User: The target is an SCP domain-containing protein from Chitinophagaceae: MVNDYRKTKKLAPLQNNAAIEYQARRHSMDMGTHRIPFGHQGLSFRIKYIQEKVPGATIVGENVAFGNLSAKAVVSGWIKSTEHRKNMEGNFKYTGIGVTRNMQNQLYFTQIFAR
The starting antibody Fv, with heavy (HC) and light (LC) chains each numbered sequentially, is: VH: EVQLVESGGGLVQPGGSLRLSCAASGFTYENDIDNWVRQAPGKGLEWVGEIRSFELGATTHYAESVKGRFTISRDDSKNSLYLQMNSLKTEDTAVYYCARNSISKNSENGNIEDTYPWGQGTTVTVSS VL: DIVMTQTPLSLSVTPGQPASISCKSSQSLLFGNQYTFLNWVLQKPGQSPQRLIYEASKRDSGVPDRFSGSGSGTDFTLKISRVEAEDVGVYYCMQWLRYITFGQGTKLEIK

Folding the sequences together gives this model.
């Protein structure tokens, strides 16, 4: 879905990365269980992990969302937001997405981008 | 509230060894980067090394000036950080601080906070 | 290694007057347009260091609002709008984007 959007902007597709996916999934779980607030708290630590596991990583971006939403609705909402759109159009090489459904049946999404 | 207390400093001869401890109290959520920082008499702060929590890869990194001589470890069951110093030199004389960058739960209100406490320091003197 | 350069290295300020400390890094501390890895740390006489400012501009809990941080990328400033006697000590800028590097410190004294 993000790669479909990038194609419309004539940008290179992003490659999935397991370490980035791990961090994205873990952050979605932490937000969904309320161990951490919805948002970007702890981003500095996620950046540190990615720097260690993705050799030569120089930049990282992060988008979050929650609710009873489809993946398409999430991506559409991010495209409409200037700050989220910057990440989707960014000069990145790798991505990872994490989706977690909590006990209140709410979905939490984190997508992380790295170069 | 997380508190850090260093111990194990003292007087040691060049070529000797010493082990510093840093006891942490209070709850840390999950992600930690623990650091040793030193300050030679009359000098500024100098980073010694780090150890990352398991969730951050469990890796260690050292300043070039101590690489090969110092080893950082942690024991999560005791909530403790250690600095093993071998082949000590006179230029290792300093006050040694531990510092923990973490997300932790405030025991009084239950809120999760970004914190960076420093210990009180422990003095290492390397002298003949 | 990321080099941190502080100026001035020493300040002598009349109480009630402003103070300003500059910090430059050898490379950008802004990562992904979302996080700046720059802290300001104060070491008061006879005390251990303590964080004053994180993320370049955010005051830690209990830090008076006369302290403000600004800057982005490679150029950062700590300002004290009205210096008080309790503000004496050594101020360090600190990056933690890649390991930790400190500036040389700025000693603040009262005239």
């Amino acid at each position: 879905m993000v790669n479909d959007y990038r194609k419309t902007k004539k940008l290179a597709p992003l490659q999935n990365n397991a370490a980035i996916e791990y961090q994205a999934r873990r952050h979605s779980m932490d937000m969904g269980t309320h161990r951490i607030p919805f948002g970007h708290q702890g981003l500095s630590f996620r950046i540190k992990y990615i720097q260690e596991k993705v050799p030569g990583a120089t930049i990282v971006g992060e988008n979050v969302a929650f609710g009873n939403l489809s993946a398409k609705a999430v991506v559409s909402g991010w495209i409409k937001s200037t700050e989220h759109r910057k990440n989707m159009e960014g000069n990145f090489k790798y991505t990872g997405i994490g989706v977690t459904r909590n006990m209140q049946n709410q979905l939490y999404f984190t997508q992380i981008f790295a170069r | 509230e997380v508190q850090l207390v260093e111990s194990g400093g003292g007087l040691v001869q060049p070529g000797g060894s010493l082990r510093l401890s840093c006891a942490a109290s209070g709850f840390t959520y999950e992600n930690d980067i623990d650091n040793w920082v030193r300050q030679a008499p009359g000098k500024g702060l100098e980073w010694v090394g780090e150890i990352r929590s398991f969730e951050l890869g469990a890796t260690t990194h050292y300043a070039e000036s101590v690489k090969g001589r110092f080893t950082i470890s942690r024991d999560d069951s005791k909530n403790s950080l250690y600095l093993q110093m071998n082949s000590l030199k006179t230029e290792d004389t300093a006050v040694y601080y531990c510092a923990r960058n973490s997300i932790s739960k405030n025991s009084e209100n239950g809120n999760i906070e970004d914190t960076y406490p420093w210990g009180q320091g422990t003095t290492v003197t390397v002298s003949s | 290694d990321i080099v941190m350069t502080q100026t001035p290295l020493s300040l002598s300020v009349t109480p009630g007057q402003p103070a300003s400390i500059s910090c430059k890094s050898s490379q950008s501390l802004l990562f992904g347009n979302q996080y700046t890895f720059l802290n300001w740390v104060l070491q008061k006489p006879g005390q251990s260091p303590q964080r004053l400012i994180y993320e370049a501009s955010k005051r830690d809990s209990g830090v008076p609002d006369r302290f403000s941080g600004s800057g982005s990328g490679t150029d950062f400033t700590l300002k004290i709008s009205r210096v008080e006697a309790e503000d004496v000590g050594v101020y360090y800028c600190m990056q933690w984007l890649r390991y930790i590097t400190f500036g040389q410190g700025t000693k603040l004294e009262i005239k």

Reply: Every structure and shift in binding here is predicted, not measured.

User: How does LC Y35D alter recognition of the target?

Reply: Predicted recognition is about the same, so the start remains the parent. In CDR-L1, tyrosine rests against target S44. Aspartate touches target L43 as well and hydrogen-bonds to S44, without evident benefit.

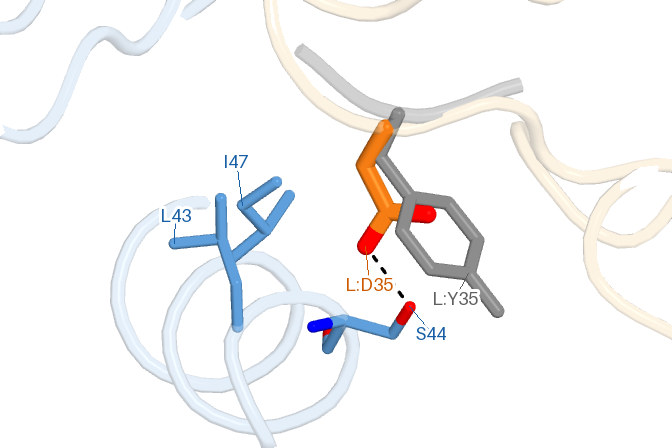
LC Y35D beside target L43, S44 and I47, with the old side chain gray, the new one orange and target residues blue. The close-ups each come from a single predicted structure, whose polar contacts are dashed; the text follows the consensus of the predictions, so the two can differ.

User: Is HC D114L/LC F31L deleterious to binding?

Reply: Yes, it is predicted to be, and the parent stays. HC D114 in CDR-H3 grazes target Q41, while LC F31 in CDR-L1 covers target I47, T58, I59 and V60. The variant cannot be placed reliably, and neither change can be blamed alone.

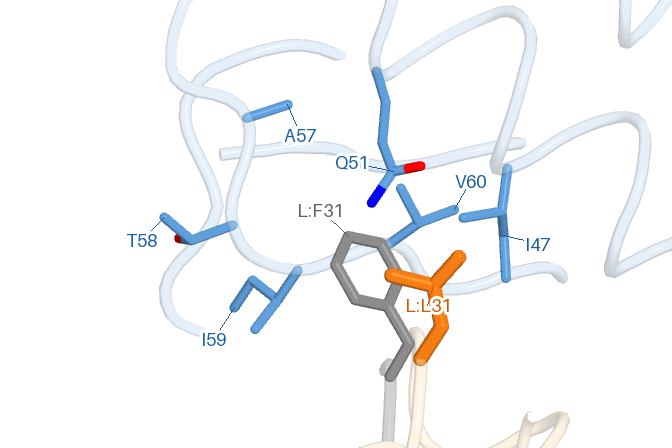
LC F31L laid onto the parent's pose, near target I47 and T58 to V60.

User: Compared with the parent, does LC F31V improve binding?

Reply: Yes, predicted binding improves, and this becomes the parent. Valine keeps target I47 and V60 while releasing T58 and I59, and HC Y29 gains contact with target D30. A compact, beta-branched side chain may suit this hydrophobic patch between helix and strand better than a ring.

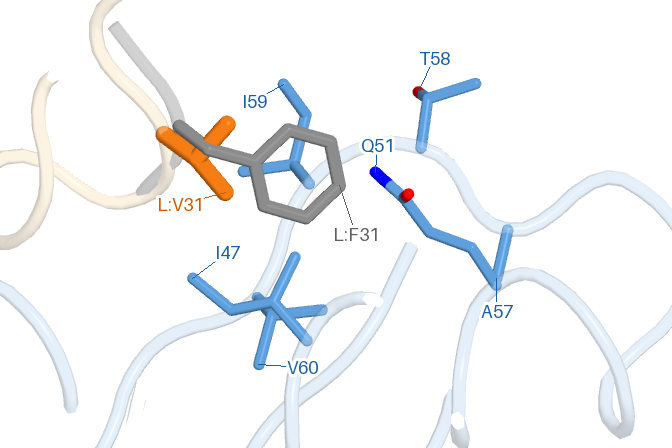
LC F31V with target I47, T58, I59 and V60.

User: What does LC Q34H do to recognition?

Reply: Modelled recognition worsens, so glutamine stays. From CDR-L1, it lies against target G61 and E62 and hydrogen-bonds to the E62 backbone and N87. Histidine retains all this and adds target L43, so local contacts don't explain the decline. Farther away, HC Y29 loses its hold on target D30.

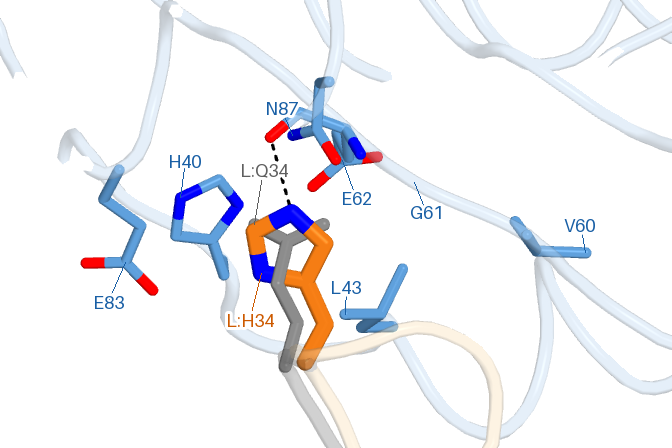
LC Q34H among target L43, G61, E62 and N87.

User: Does HC L56Y harm binding?

Reply: Yes, computed binding weakens, and the parent stands. This CDR-H2 leucine nestles against F45, K48 and Y49 on a target helix, whereas tyrosine meets only Y49. The larger ring probably fits that surface less well.

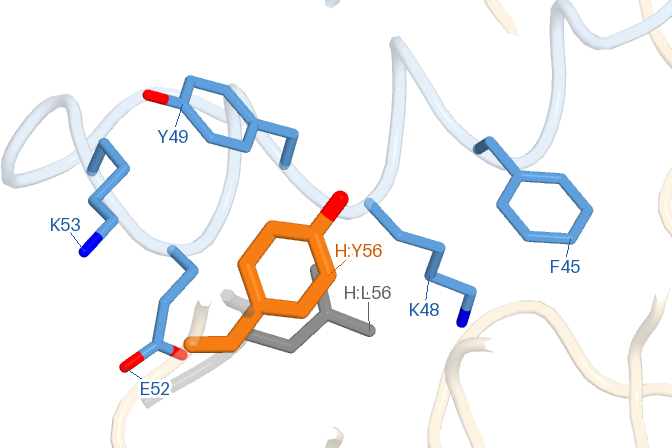
HC L56Y facing target F45, K48 and Y49.

User: Does LC Y35K bind better than the parent?

Reply: No, predicted binding declines sharply, and the change is dropped. The parent's tyrosine spans target L43, S44 and I47, while the lysine variant has no dependable pose. Since aspartate is tolerated here in the starting design, positive charge near the helix bearing target K48 may matter more than losing the ring.

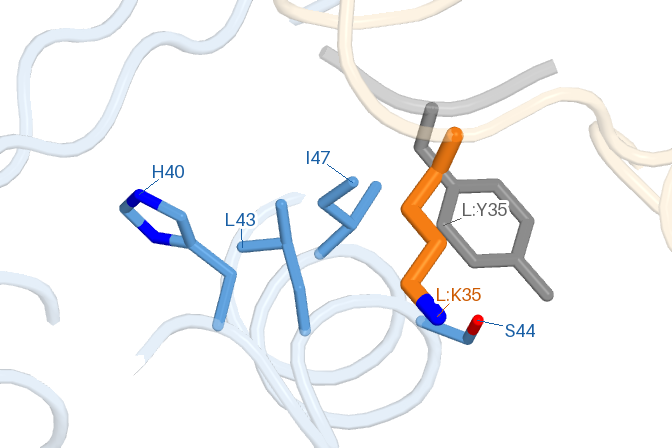
LC Y35K near target L43, S44 and I47.

User: How does HC I33D/LC F37Q affect recognition?

Reply: It is predicted to worsen greatly, so the parent is kept. HC I33 in CDR-H1 touches target K48, and LC F37 in CDR-L1 sits on target S44, I47 and K48. The variant's placement is uncertain, but two polar replacements plausibly strip hydrophobic cover from this helix.

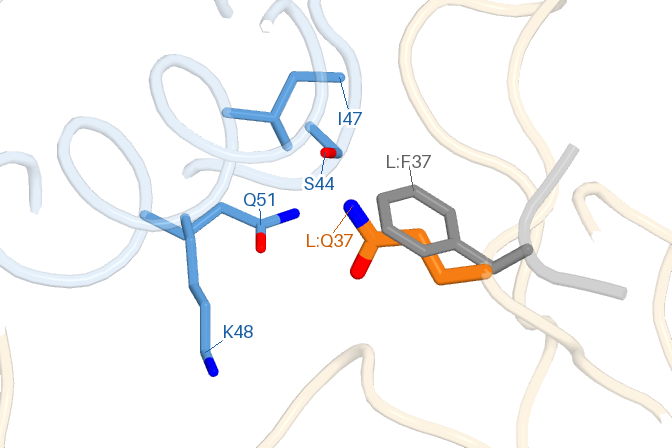
LC F37Q beside target S44, I47 and K48.

User: Is LC Y35L/F37E deleterious?

Reply: Yes, severely so in the prediction, and neither change is kept. The two rings together cover target L43, S44, I47 and K48, and no trustworthy pose emerges without them. Putting a carboxylate against target I47 may be costly, though the pair's effects cannot be separated.

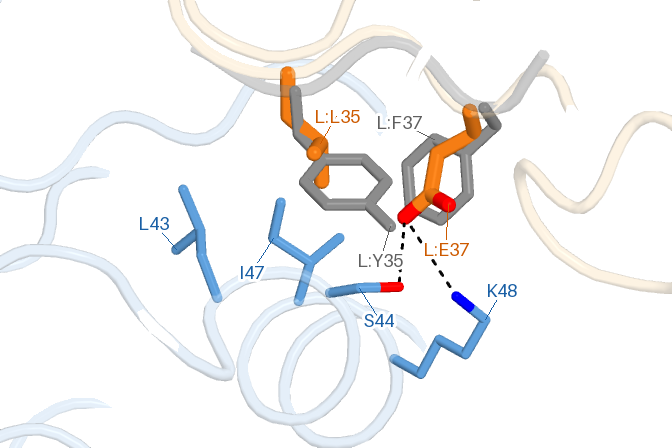
LC Y35L/F37E with target L43, S44, I47 and K48.

User: Against the parent, is binding improved by HC D114Q/LC Q34Y?

Reply: No, computed binding declines, and the parent remains. HC D114 only brushes target S44, while glutamine hydrogen-bonds to it and reaches target F45. At LC 34, tyrosine keeps the bond to target N87 but trades G61 and E62 for L43. Losing that grip on the strand may outweigh the gains.

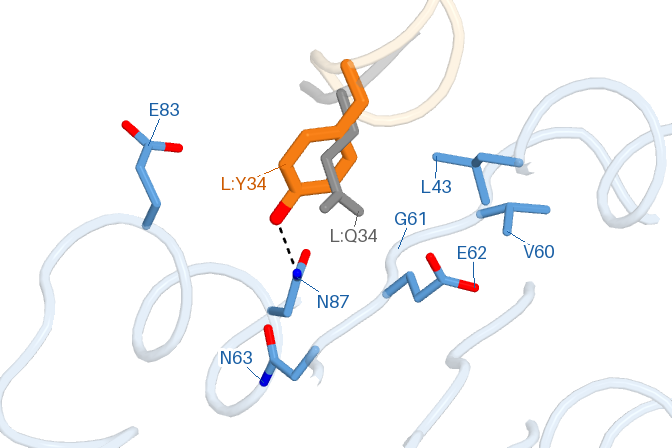
LC Q34Y among target L43, G61, E62 and N87.

User: How does HC N31D/LC W96D alter recognition?

Reply: Predicted recognition improves greatly, making this the parent. In CDR-H1, HC N31 scarcely reaches target F45, but aspartate settles against it and forms a salt bridge with target R26. In CDR-L3, LC W96 leans on target S44 and K48. Aspartate exchanges that packing for a salt bridge to K48, keeping the hydrogen bond from its own backbone. Both acids appear to complement basic target residues, though neither is tested alone.

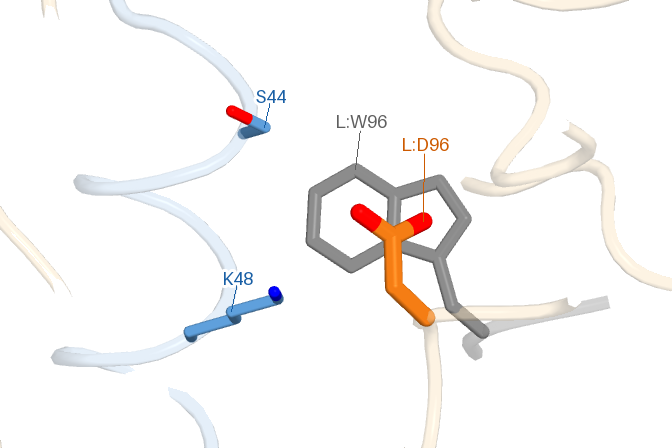
LC W96D next to target S44 and K48.

User: Is HC N101E detrimental to binding?

Reply: No, it is predicted to be advantageous and is carried forward. The CDR-H3 asparagine contacts target F45. Glutamate preserves that and adds a hydrogen bond to target S44 and a salt bridge to K48. Negative charge seems welcome beside this lysine.

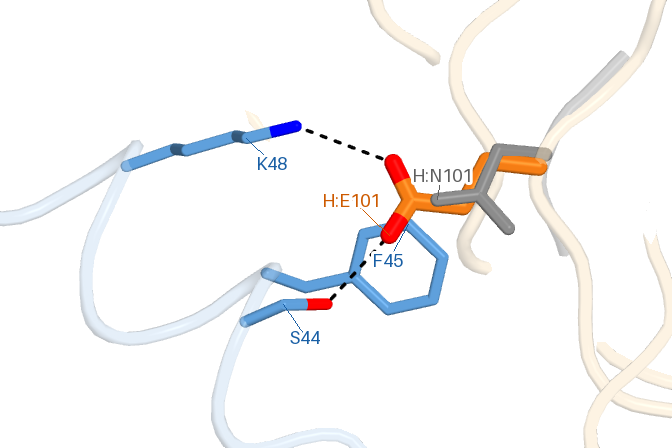
HC N101E with target S44, F45 and K48.

User: Does HC D32L/I112W improve on this parent?

Reply: No, modelled binding falls steeply, and both changes are discarded. At HC 32 in CDR-H1, leucine firms up a faint contact with target F45, but neighbouring HC D31 loses target R26 and F45. HC I112 in CDR-H3 rests on target P37 and bonds through its backbone to Q41, whereas tryptophan merely skims that loop. Either disturbance could contribute.

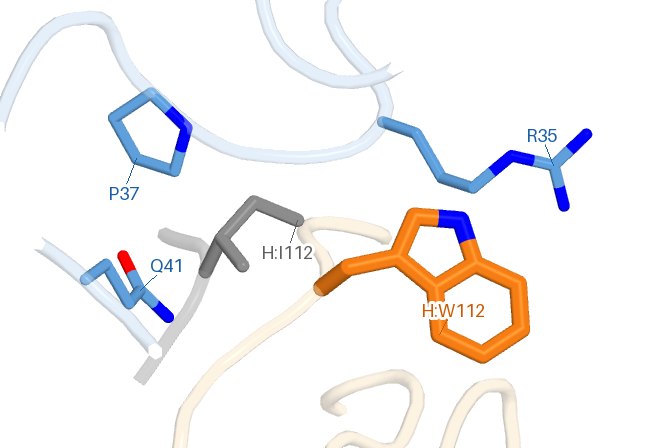
HC I112W by target R35, P37 and Q41.

User: What happens to recognition with HC I33G/D114E?

Reply: It is computed to be far worse, so the parent stays. Glycine forfeits the isoleucine's contact with target F45. At HC 114, glutamate still touches target Q41 but shifts the hydrogen bond from it to the G42 backbone. HC Y29 also loses target D30 and I36, suggesting that CDR-H1 is unsettled.

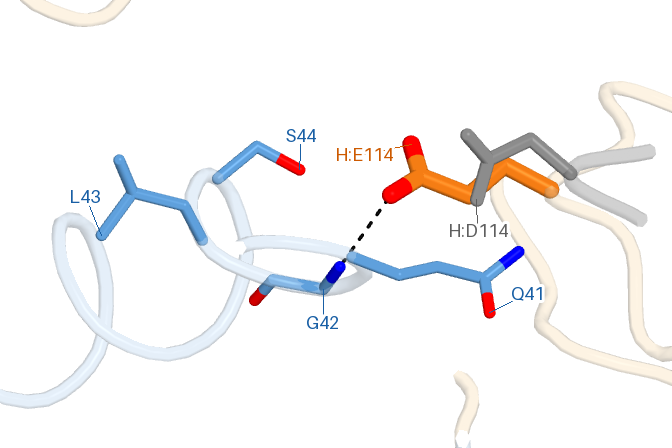
HC D114E near target Q41 and G42.

User: Is LC F37W deleterious to binding?

Reply: Yes, the predicted loss is large, and phenylalanine stays. Its ring fits against target S44, I47 and K48, while the tryptophan variant yields no reliable arrangement. Being aromatic is apparently not enough, and the site may lack room for a bigger ring.

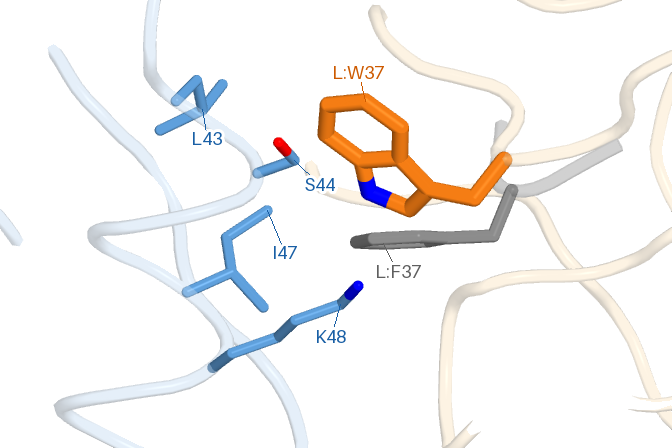
LC F37W laid onto the parent's pose, beside target S44, I47 and K48.

User: Compared with the parent, does HC I103L/LC Q34G bind better?

Reply: No, binding is expected to decline, and the parent holds. HC I103 in CDR-H3 presses on target Q41 and F45, while leucine makes only glancing contacts. Glycine removes the LC Q34 bonds to target E62 and N87. LC G32 and LC N33 pick up bonds to the target strand's backbone, seemingly too little to compensate.

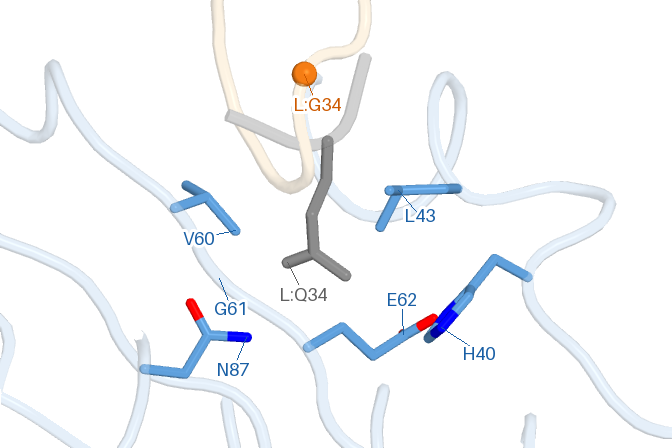
LC Q34G with target V60, G61, E62 and N87.

User: How does HC D32S/E101D alter recognition?

Reply: Predicted recognition is essentially unchanged, and the parent is retained. Either residue at HC 32 just grazes target F45. The shorter acid at HC 101 keeps target F45 but loses S44 and K48, and LC D96 loses its salt bridge too. The contacts don't explain this tolerance, which cautions against treating those bridges as indispensable.

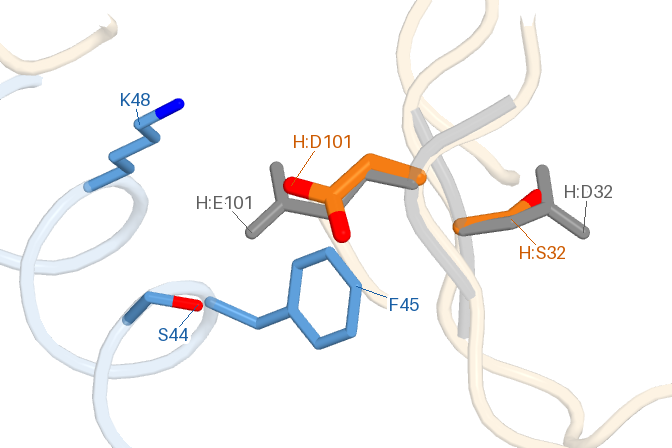
HC D32S/E101D near target S44, F45 and K48.

User: Does HC I112W/LC Q34G hurt binding?

Reply: Yes, computed binding is weaker, so it is set aside. Here tryptophan keeps the isoleucine's contacts with target P37 and Q41 and adds R35, while glycine again gives up target G61, E62 and N87. The missing glutamine is a plausible cause, though HC E30 also comes close to the like-charged target D30.

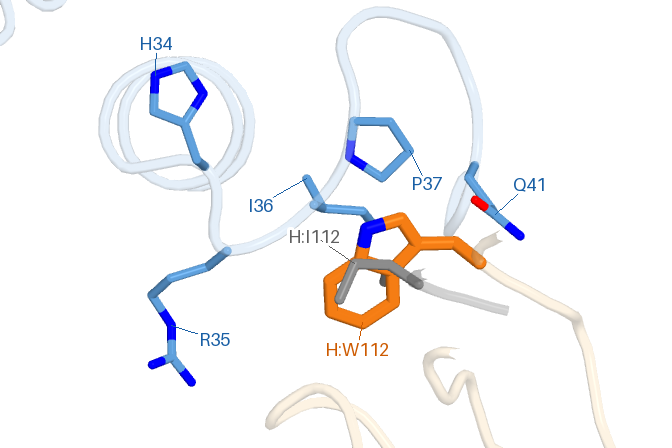
HC I112W alongside target R35, P37 and Q41.

User: Which design comes out best overall?

Reply: The one carrying HC N31D/N101E and LC F31V/W96D, predicted to bind far better than the start, with a confidently modelled interface: VH: EVQLVESGGGLVQPGGSLRLSCAASGFTYEDDIDNWVRQAPGKGLEWVGEIRSFELGATTHYAESVKGRFTISRDDSKNSLYLQMNSLKTEDTAVYYCARESISKNSENGNIEDTYPWGQGTTVTVSS VL: DIVMTQTPLSLSVTPGQPASISCKSSQSLLVGNQYTFLNWVLQKPGQSPQRLIYEASKRDSGVPDRFSGSGSGTDFTLKISRVEAEDVGVYYCMQDLRYITFGQGTKLEIK

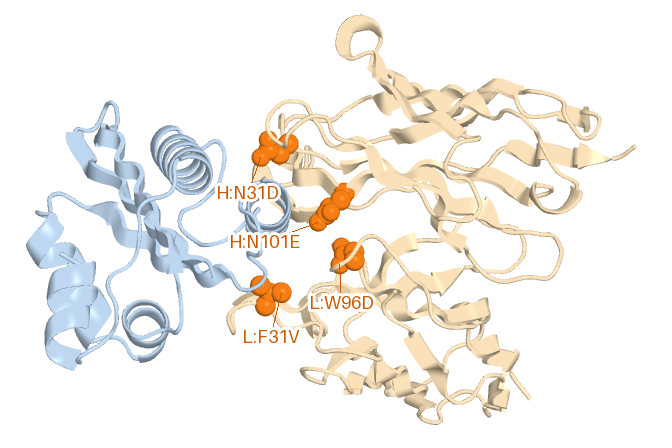
The final complex, with the target pale blue, the binder pale orange and side chains that differ from the start as orange spheres.

User: What does this target want from a binder?

Reply: The predictions favor snug hydrophobic cover on the target helix around S44 to K48. HC I33, L56 and I103 surround target F45, while a small LC V31 and aromatic LC Y35 and F37 meet target I47.

They also favor acids facing the target's basic residues: HC D31 and E55 at target R26, and LC D96 and HC E101 at target K48. Aspartate also serves at HC 101 alongside HC D32S. Around this core, LC Q34 hydrogen-bonds to target E62 and N87, HC Y29 to target D30, and HC R52 pairs with target E52.

They disfavor lysine at LC 35, larger rings at LC 37, tyrosine at HC 56 and replacing LC Q34. On the weaker evidence of paired changes, they also argue against polar residues at LC 37 and against giving up the isoleucines at HC 33, 103 and 112.